Substitutions in an antibody Fv designed against citrate lyase holo-[acyl-carrier protein] synthase from Peptoniphilus indolicus

Target sequence: MEENLKDNIFNDGSRPSIVEVMDRREERVYQIRQLLNSENCVVCLKLNIPGEVKNNDWILKVFDKAVEKIDKKLLENGIDIEKKSVQNLKTGPEYIFSVIEDSKIIKEYMVEIEEETPIGRLYDIDVETADGSVSRQDINKEERKCFICDKPSKICSSSRAHSVEEMLAYISGLILNEIE

Starting Fv sequences: VH: QVQLVQSGAEVKKPGASVKVSCKASGYKFDFGDMHWVRQAPGQGLEWMGTILPVFGRINYAQKFQGRVSMTRDTSTSTVYMELSSLRYEDTAVYYCARQEPPLIDGNVTYAGIYLEYWGQGTLVTVSS VL: QSVLTQPASVSGSPGQSITISCTGTSSEVDSLMFVSWYQQHPGKAPKLMIYEVGKRASGVSSRFSGSKSGNTASLTISGLQAEDEADYYCFSDAPSGGYVFGGGTKLTVL

Predicted starting complex, target first:
Amino acid sequence: MEENLKDNIFNDGSRPSIVEVMDRREERVYQIRQLLNSENCVVCLKLNIPGEVKNNDWILKVFDKAVEKIDKKLLENGIDIEKKSVQNLKTGPEYIFSVIEDSKIIKEYMVEIEEETPIGRLYDIDVETADGSVSRQDINKEERKCFICDKPSKICSSSRAHSVEEMLAYISGLILNEIE
Amino acid sequence: QVQLVQSGAEVKKPGASVKVSCKASGYKFDFGDMHWVRQAPGQGLEWMGTILPVFGRINYAQKFQGRVSMTRDTSTSTVYMELSSLRYEDTAVYYCARQEPPLIDGNVTYAGIYLEYWGQGTLVTVSS
Amino acid sequence: QSVLTQPASVSGSPGQSITISCTGTSSEVDSLMFVSWYQQHPGKAPKLMIYEVGKRASGVSSRFSGSKSGNTASLTISGLQAEDEADYYCFSDAPSGGYVFGGGTKLTVL
Repeated sequence: MEENLKDNIFNDGSRPSIVEVMDRREERVYQIRQLLNSENCVVCLKLNIPGEVKNNDWILKVFDKAVEKIDKKLLENGIDIEKKSVQNLKTGPEYIFSVIEDSKIIKEYMVEIEEETPIGRLYDIDVETADGSVSRQDINKEERKCFICDKPSKICSSSRAHSVEEMLAYISGLILNEIE
Repeated sequence: QVQLVQSGAEVKKPGASVKVSCKASGYKFDFGDMHWVRQAPGQGLEWMGTILPVFGRINYAQKFQGRVSMTRDTSTSTVYMELSSLRYEDTAVYYCARQEPPLIDGNVTYAGIYLEYWGQGTLVTVSS
Repeated sequence: QSVLTQPASVSGSPGQSITISCTGTSSEVDSLMFVSWYQQHPGKAPKLMIYEVGKRASGVSSRFSGSKSGNTASLTISGLQAEDEADYYCFSDAPSGGYVFGGGTKLTVL
């Protein structure tokens, strides 16, 4: 069921061009590689928001809450952040940090954060090492799930099960219910 | 302390080219976009373009496309702006300005679309 | 012509508050979340005052504040002082990529 588009919180905000998005992706890779060494891993939090609008006040509120959850999880487990960066970008807010800890342990904590609440499905938390990304499969976890139907996200995306407008309406309802 | 030091004033004839340098010091050169902004006498600020020093990636204002070239030399922490086919209306003060704060102990505390550090400006006079 | 429109001049008396507007076209509305404001005294390089709509740059007086509503960003200076007499520019990203300054506003303190 499609939500009323008038209640969509993605009607205003930053609309980066495709070139700007790809440029940021290259900059992010470089930034991560500058932080990586043989003893650490680097964690990158982004938000998985479909459509043209990649940043606005609501997106920033979701992001800030995710940063709090990550920092709290690390603190509770005695893990010190080595270096960090919080960037509020036209392409979306990003949190990039390094820790000296077993990357699979870190990935487990990040997946827990992604799964503990419905809004966590918006979190895209990658864990990188000198040898590459740590996947959910590397820690025996299920694939990411669709925002709407709980099917694996790849299956929903490839089958075009939900329109962008439907996804944005659902996400808007989720954000308004969880953050307010 | 971050400093942006520009090359000195220049006098050029119409049709010539000018190359203005901007040397960064105080922090790692690779981070943050470097912008070029000009101001004709009695006029407002005009954005000319941006270079990301680490990749040499550029974005020119459409008005200057075809006449402006922005380059960098990472070994000297310097960016350059070259403006060709000079006209009388190109008489202006040319500023370099840095978009992001520099790293502090490896931390990037903020990245946004604002010009925190400015060079002192370079007067370019186009006169016959 | 700038696509960010500012009044050419504003004036106020010492102690008063004034507001300088910066209005984008309808295509600029969504990019104003990164608007920044610069003060420029004659013969000097611009100085960053406000970034990301309402955040003050380091060392900037709390008399300076920023906000936005719709496609208009605003710089407000309360408790005007003689040294506030300067040119003020807004700056923002553009929808097609790149960046743009507003046309500038001369503030006169009477």

The site comprised a helical face bearing Asp23, Glu26, Glu27 and Tyr30, a strand from Lys83 to Asn88, and loops containing Arg15, Asn55, Leu89 and Lys90. Numbering is sequential along each chain; Fv residues are marked heavy or light, and all others belong to the target. All structures and outcomes were computed, so they are plausible predictions that remain untested. Each variant was compared with the reference, the best design up to that point.

Heavy L103F, in CDR-H3, gave a predicted gain. Neither leucine nor phenylalanine touched the target consistently, although heavy Phe31 acquired a contact with Gln31. Any benefit may have been indirect, perhaps through the shape of the loop. This variant became the reference.

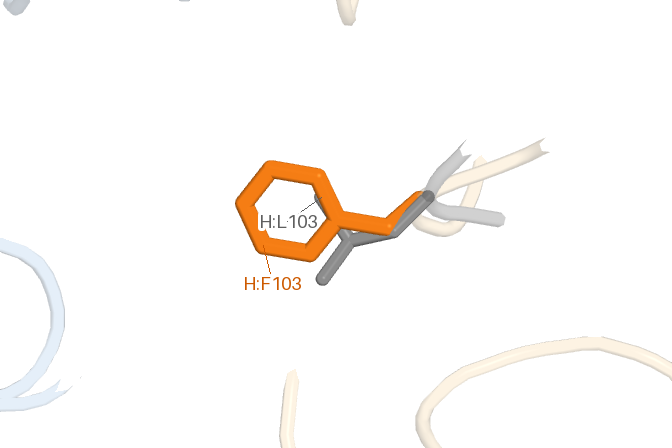
Heavy L103F, with the old side chain in gray and the new in orange; target residues, blue in the close-ups, are too distant to appear here. Here and below, any dashes link polar atoms that lie close in one sampled model; the text counts only contacts that most of the models share.

Heavy D30N, in CDR-H1, was predicted to be harmless but offered no advantage. Asparagine kept the hydrogen bond to Tyr30 while losing the packing against it, and heavy Ala111 lost contact with Gln87. The negative charge thus appeared dispensable. The reference was unchanged.

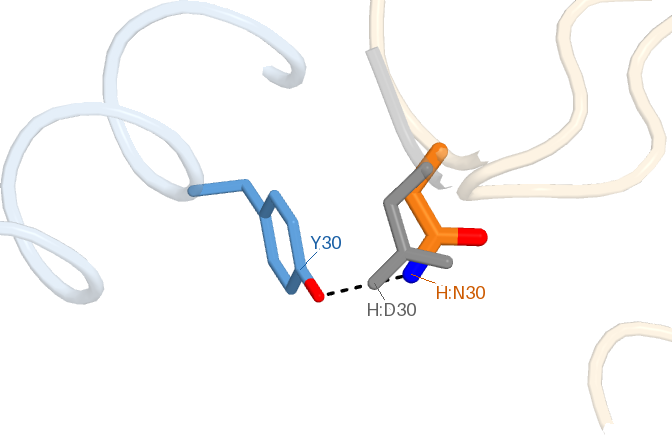
Heavy D30N beside Tyr30.

The predicted effect of heavy V54L, in CDR-H2, was neutral. Valine had rested against Tyr30, and the longer leucine also reached Glu27. Heavy Phe31 and the backbone of heavy Gly32 engaged Glu27 too, but contacts with Gln34 and Gln87 disappeared, possibly offsetting these additions. Valine was retained.

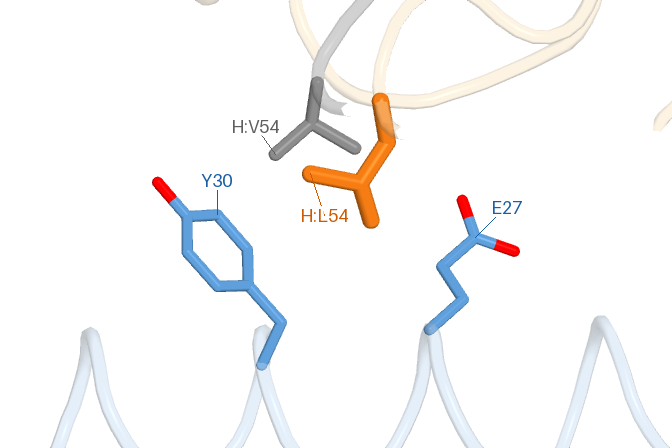
Heavy V54L with Glu27 and Tyr30.

Heavy F55Q, R57Q and G112D together with light F34V produced a large predicted loss, and the Fv could no longer be placed reliably. In the reference, heavy Phe55 lay against Glu26 and Glu27, heavy Arg57 formed a salt bridge with Asp23, heavy Gly112 grazed Asn88, and light Phe34 covered Asn88, Leu89 and Lys90. Removing two aromatic rings and a complementary charge was plausibly costly, but no single substitution could be blamed. All were discarded.

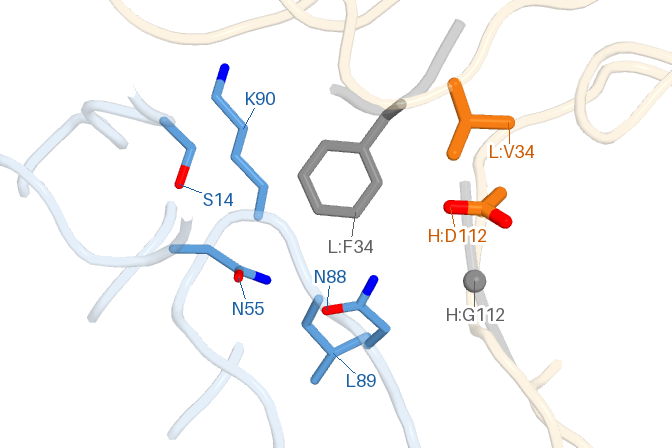
Light F34V and heavy G112D near Asn55, Asn88, Leu89 and Lys90.

Heavy F31L was favored by the calculation. Phenylalanine had contacted Tyr30, Gln31 and Gln34, whereas leucine contacted Glu27, Tyr30 and Gln31, shifting the footprint by about one helical turn. Heavy Ala111 lost its contact with Gln87. A branched aliphatic side chain may have fitted this groove better than a flat ring, and the variant became the reference.

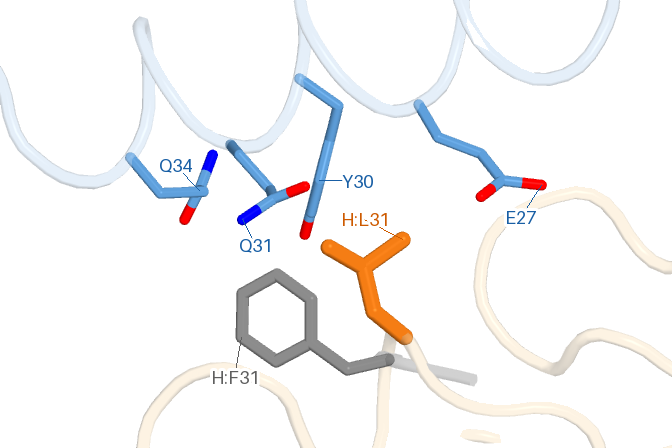
Heavy F31L with Glu27, Tyr30, Gln31 and Gln34.

The pair heavy L31A and N107D was far inferior by the score. Alanine kept none of the leucine's contacts, and heavy Asp30, Leu52 and Phe55 also lost packing on the helix. Aspartate only brushed Lys84, with which asparagine had shared a backbone hydrogen bond. Both helix and strand contacts therefore suffered, and their contributions could not be separated. Neither substitution was kept.

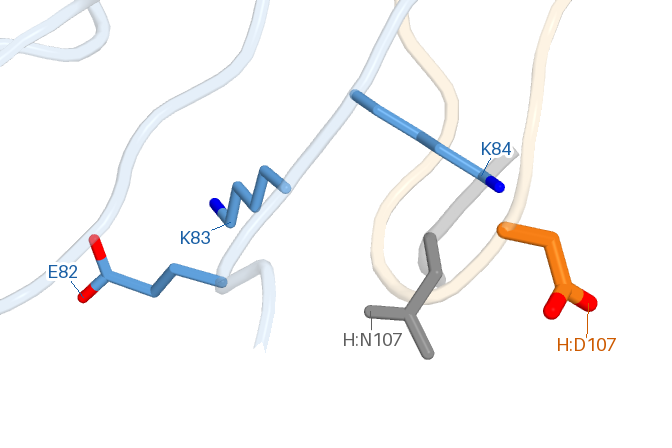
Heavy N107D near Glu82, Lys83 and Lys84.

Heavy L52F was predicted to be harmful. Both side chains packed against Glu27, but with phenylalanine present, heavy Leu31 no longer did. The ring may have crowded its neighbor without adding useful contact, and leucine stayed.

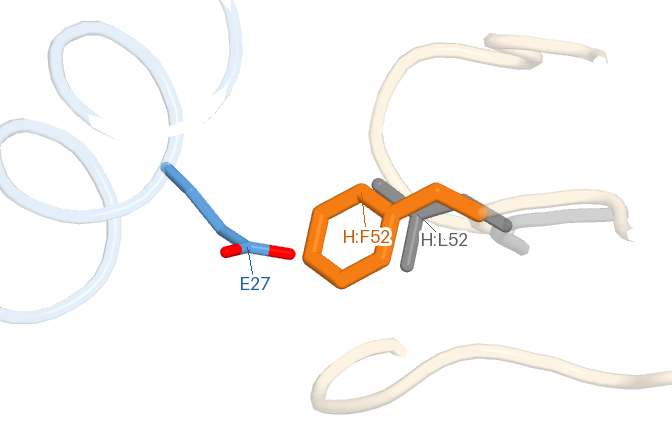
Heavy L52F beside Glu27.

Heavy A111G left the prediction essentially unchanged. Alanine had formed backbone hydrogen bonds with Val86 and Asn88, and glycine preserved only the latter. The methyl group appeared to matter little, as might be expected for a main-chain interaction. The substitution was not adopted.

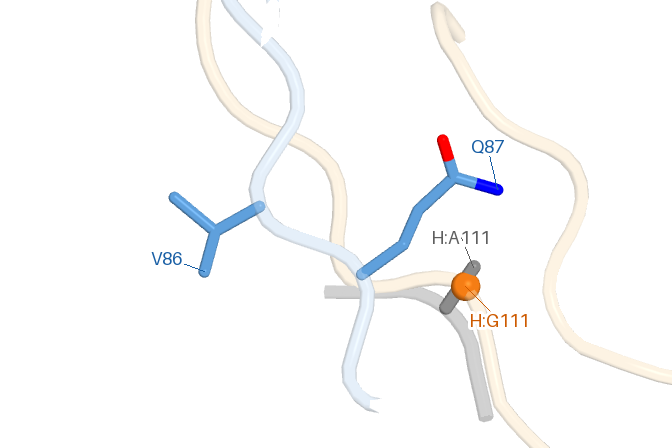
Heavy A111G with Val86 and Gln87.

Combining heavy F55Y with light F34I was strongly disfavored by the calculation, and no dependable binding arrangement emerged. The original rings had covered Glu26, Glu27 and Tyr30 on the heavy side and Asn88 to Lys90 on the light side. One substitution added a hydroxyl and the other removed a ring, but this variant could not distinguish their effects. The reference stood.

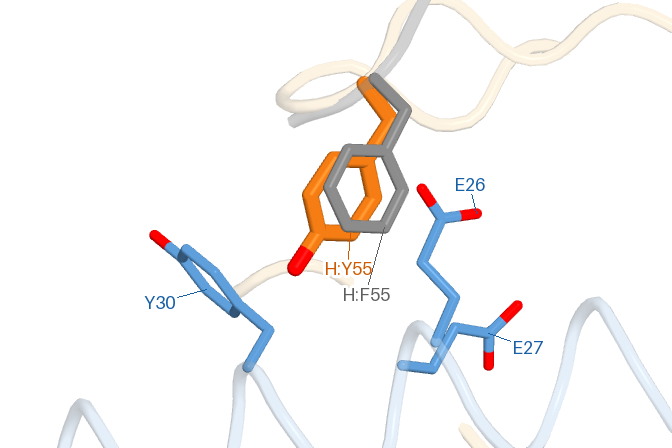
Heavy F55Y with Glu26, Glu27 and Tyr30, the variant being superimposed on the earlier design's pose.

Heavy V108I brought neither a predicted gain nor a loss. Isoleucine kept the valine's contact with Lys84 and extended to Val86. Either branched hydrophobic residue seemed adequate along this strand, and valine remained.

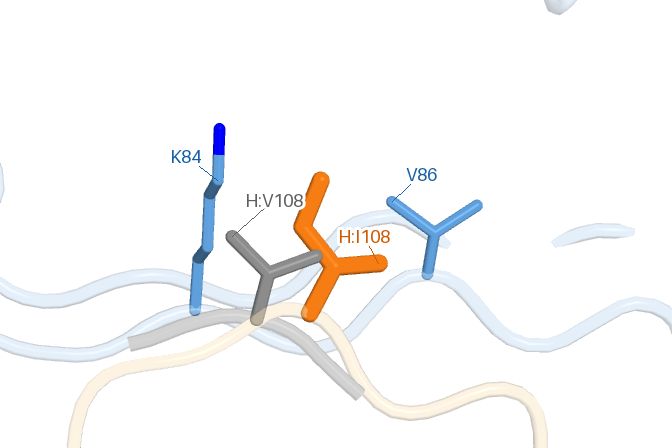
Heavy V108I with Lys84 and Val86.

For heavy A111S with G112S, the predicted effect was positive. The contacts did not explain it: the backbone hydrogen bonds of heavy Ala111 gave way to marginal contact with Gln87 and Asn88, position 112 still only grazed Asn88, and heavy Asp30 lost its hold on Tyr30. Replacing glycine might have stiffened the loop, but neither serine was tested alone. Both entered the reference.

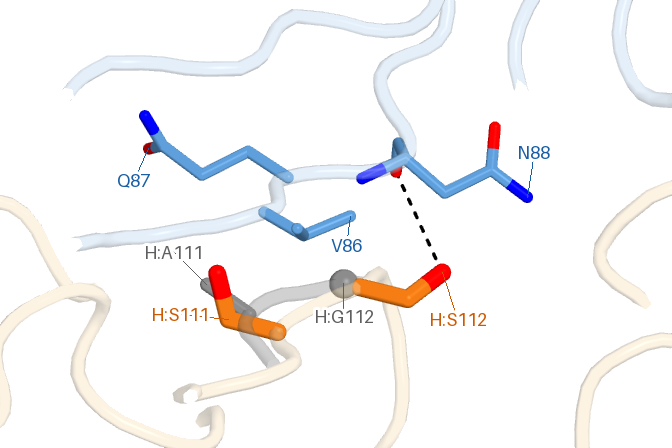
Heavy A111S and G112S with Val86, Gln87 and Asn88.

Heavy L31R, N107I and Y110H with light G97K incurred a large predicted loss. Heavy Arg31 kept only a glancing contact with Tyr30. CDR-H3 appeared to relocate, as heavy His110 hydrogen-bonded through its backbone to Glu27, whereas tyrosine had packed on Asn88, and heavy Ile107 met Gln31, Gln34 and Leu35, whereas asparagine had been free. Light Lys97 lost the glycine's faint contacts, and the salt bridge from heavy Arg57 to Glu27 vanished. The new contacts apparently did not compensate, and the set was dropped.

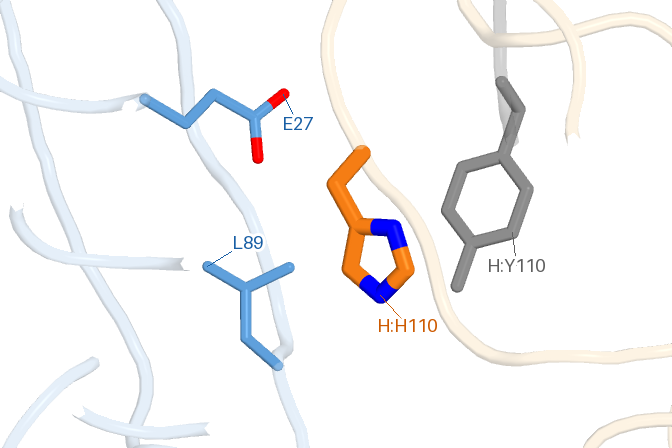
Heavy Y110H with Glu27 and Leu89, the earlier binder being superimposed on the new pose.

Heavy V54A, P101D, N107K and I113H were jointly predicted to be helpful. Unlike isoleucine, heavy His113 reached the target, packing on Leu89 and Lys90 and hydrogen-bonding to the Lys90 backbone. Heavy Ala54 preserved the Tyr30 contact, position 101 remained away from the target, and heavy Lys107 just reached Lys84. Heavy Asp30 regained Tyr30, and heavy Thr109 paired with the Lys84 backbone. The histidine offered an attractive explanation, but its effect was not isolated. All four were carried forward.

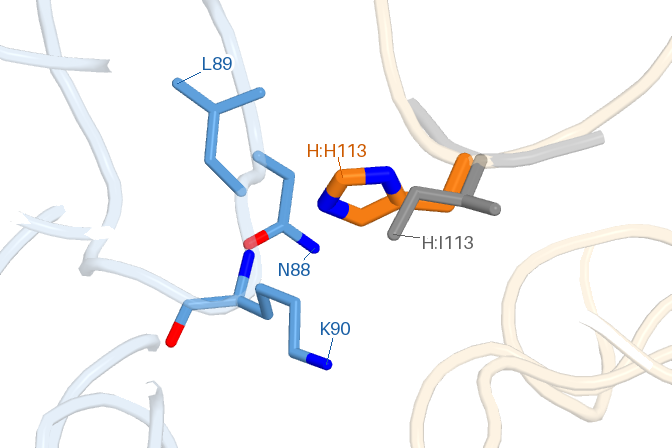
Heavy I113H with Asn88, Leu89 and Lys90.

Heavy F55Y alone was about equal to the reference by the score and was not retained. Tyrosine kept the Tyr30 contact but lost Glu26 and Glu27. Heavy Asp30 also lost Tyr30, while heavy Thr109 gained a hydrogen bond to Ser85. This tolerance pointed to light F34I as the likelier cause of the earlier paired loss, although the background had since changed.

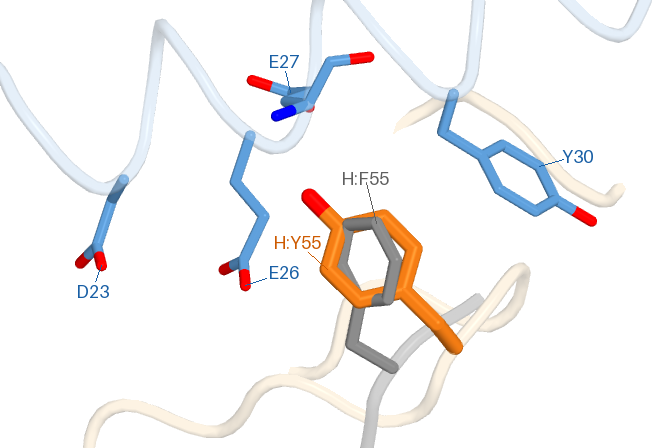
Heavy F55Y with Asp23, Glu26, Glu27 and Tyr30.

Heavy Y110F with light M33E had a negative predicted effect. Light Met33 had packed on Asn55 and Asn56, whereas glutamate touched Gly13 and lay near the like charges of Asp12 and Asp57. Heavy Phe110 contacted Gln87 instead of Val86 and Asn88, and backbone hydrogen bonds to Lys84 and Val86 were lost. Charge repulsion and weaker strand pairing may both have contributed. Neither substitution was adopted.

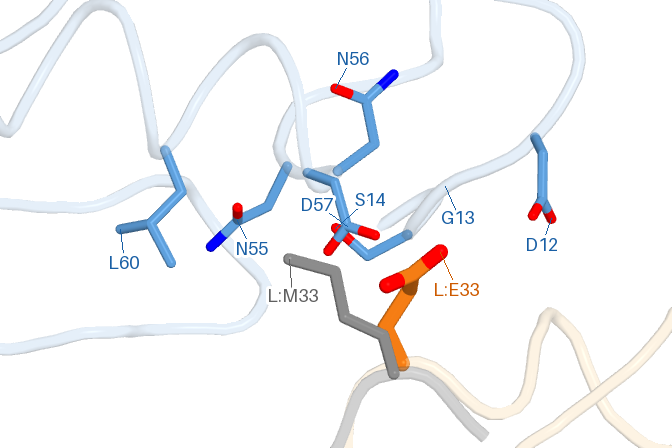
Light M33E near Asp12, Gly13, Asn55, Asn56 and Asp57.

The best design overall carried heavy F31L, V54A, P101D, L103F, N107K, A111S, G112S and I113H, with the light chain unaltered. It showed a large predicted gain over the start and a confidently modelled interface.

Final Fv sequences: VH: QVQLVQSGAEVKKPGASVKVSCKASGYKFDLGDMHWVRQAPGQGLEWMGTILPAFGRINYAQKFQGRVSMTRDTSTSTVYMELSSLRYEDTAVYYCARQEDPFIDGKVTYSSHYLEYWGQGTLVTVSS VL: QSVLTQPASVSGSPGQSITISCTGTSSEVDSLMFVSWYQQHPGKAPKLMIYEVGKRASGVSSRFSGSKSGNTASLTISGLQAEDEADYYCFSDAPSGGYVFGGGTKLTVL

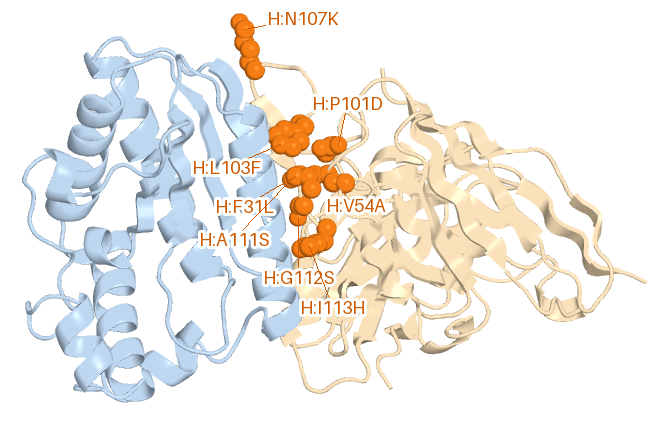
The final complex, with the target in pale blue, the Fv in pale orange and substituted side chains as orange spheres.

On the helix, the predictions favored leucine at heavy 31 and 52, an aromatic ring at heavy 55 against Tyr30, and heavy Arg57 opposite Asp23, Glu26 and Glu27. Heavy Phe103 was also favored and lay against Gln31 and Leu35 in the final model. Heavy 54 accepted aliphatic residues of several sizes, and heavy 30 accepted aspartate or asparagine.

Along the strand, the favored design paired the backbone of heavy 109 and 111 with Lys84, Val86 and Asn88, with heavy Tyr110 packed alongside and small polar serines at heavy 111 and 112. Heavy His113 and light Phe34 covered Leu89 and Lys90, light Asp93 complemented the charge of Lys90, and uncharged light Met33 met Asn55 and Asn56.

The calculation argued against a bulky ring at heavy 52. On evidence from combined substitutions only, it also argued against alanine or arginine at heavy 31, loss of heavy Arg57 or Tyr110, removal of the ring at light 34, and a negative charge at light 33.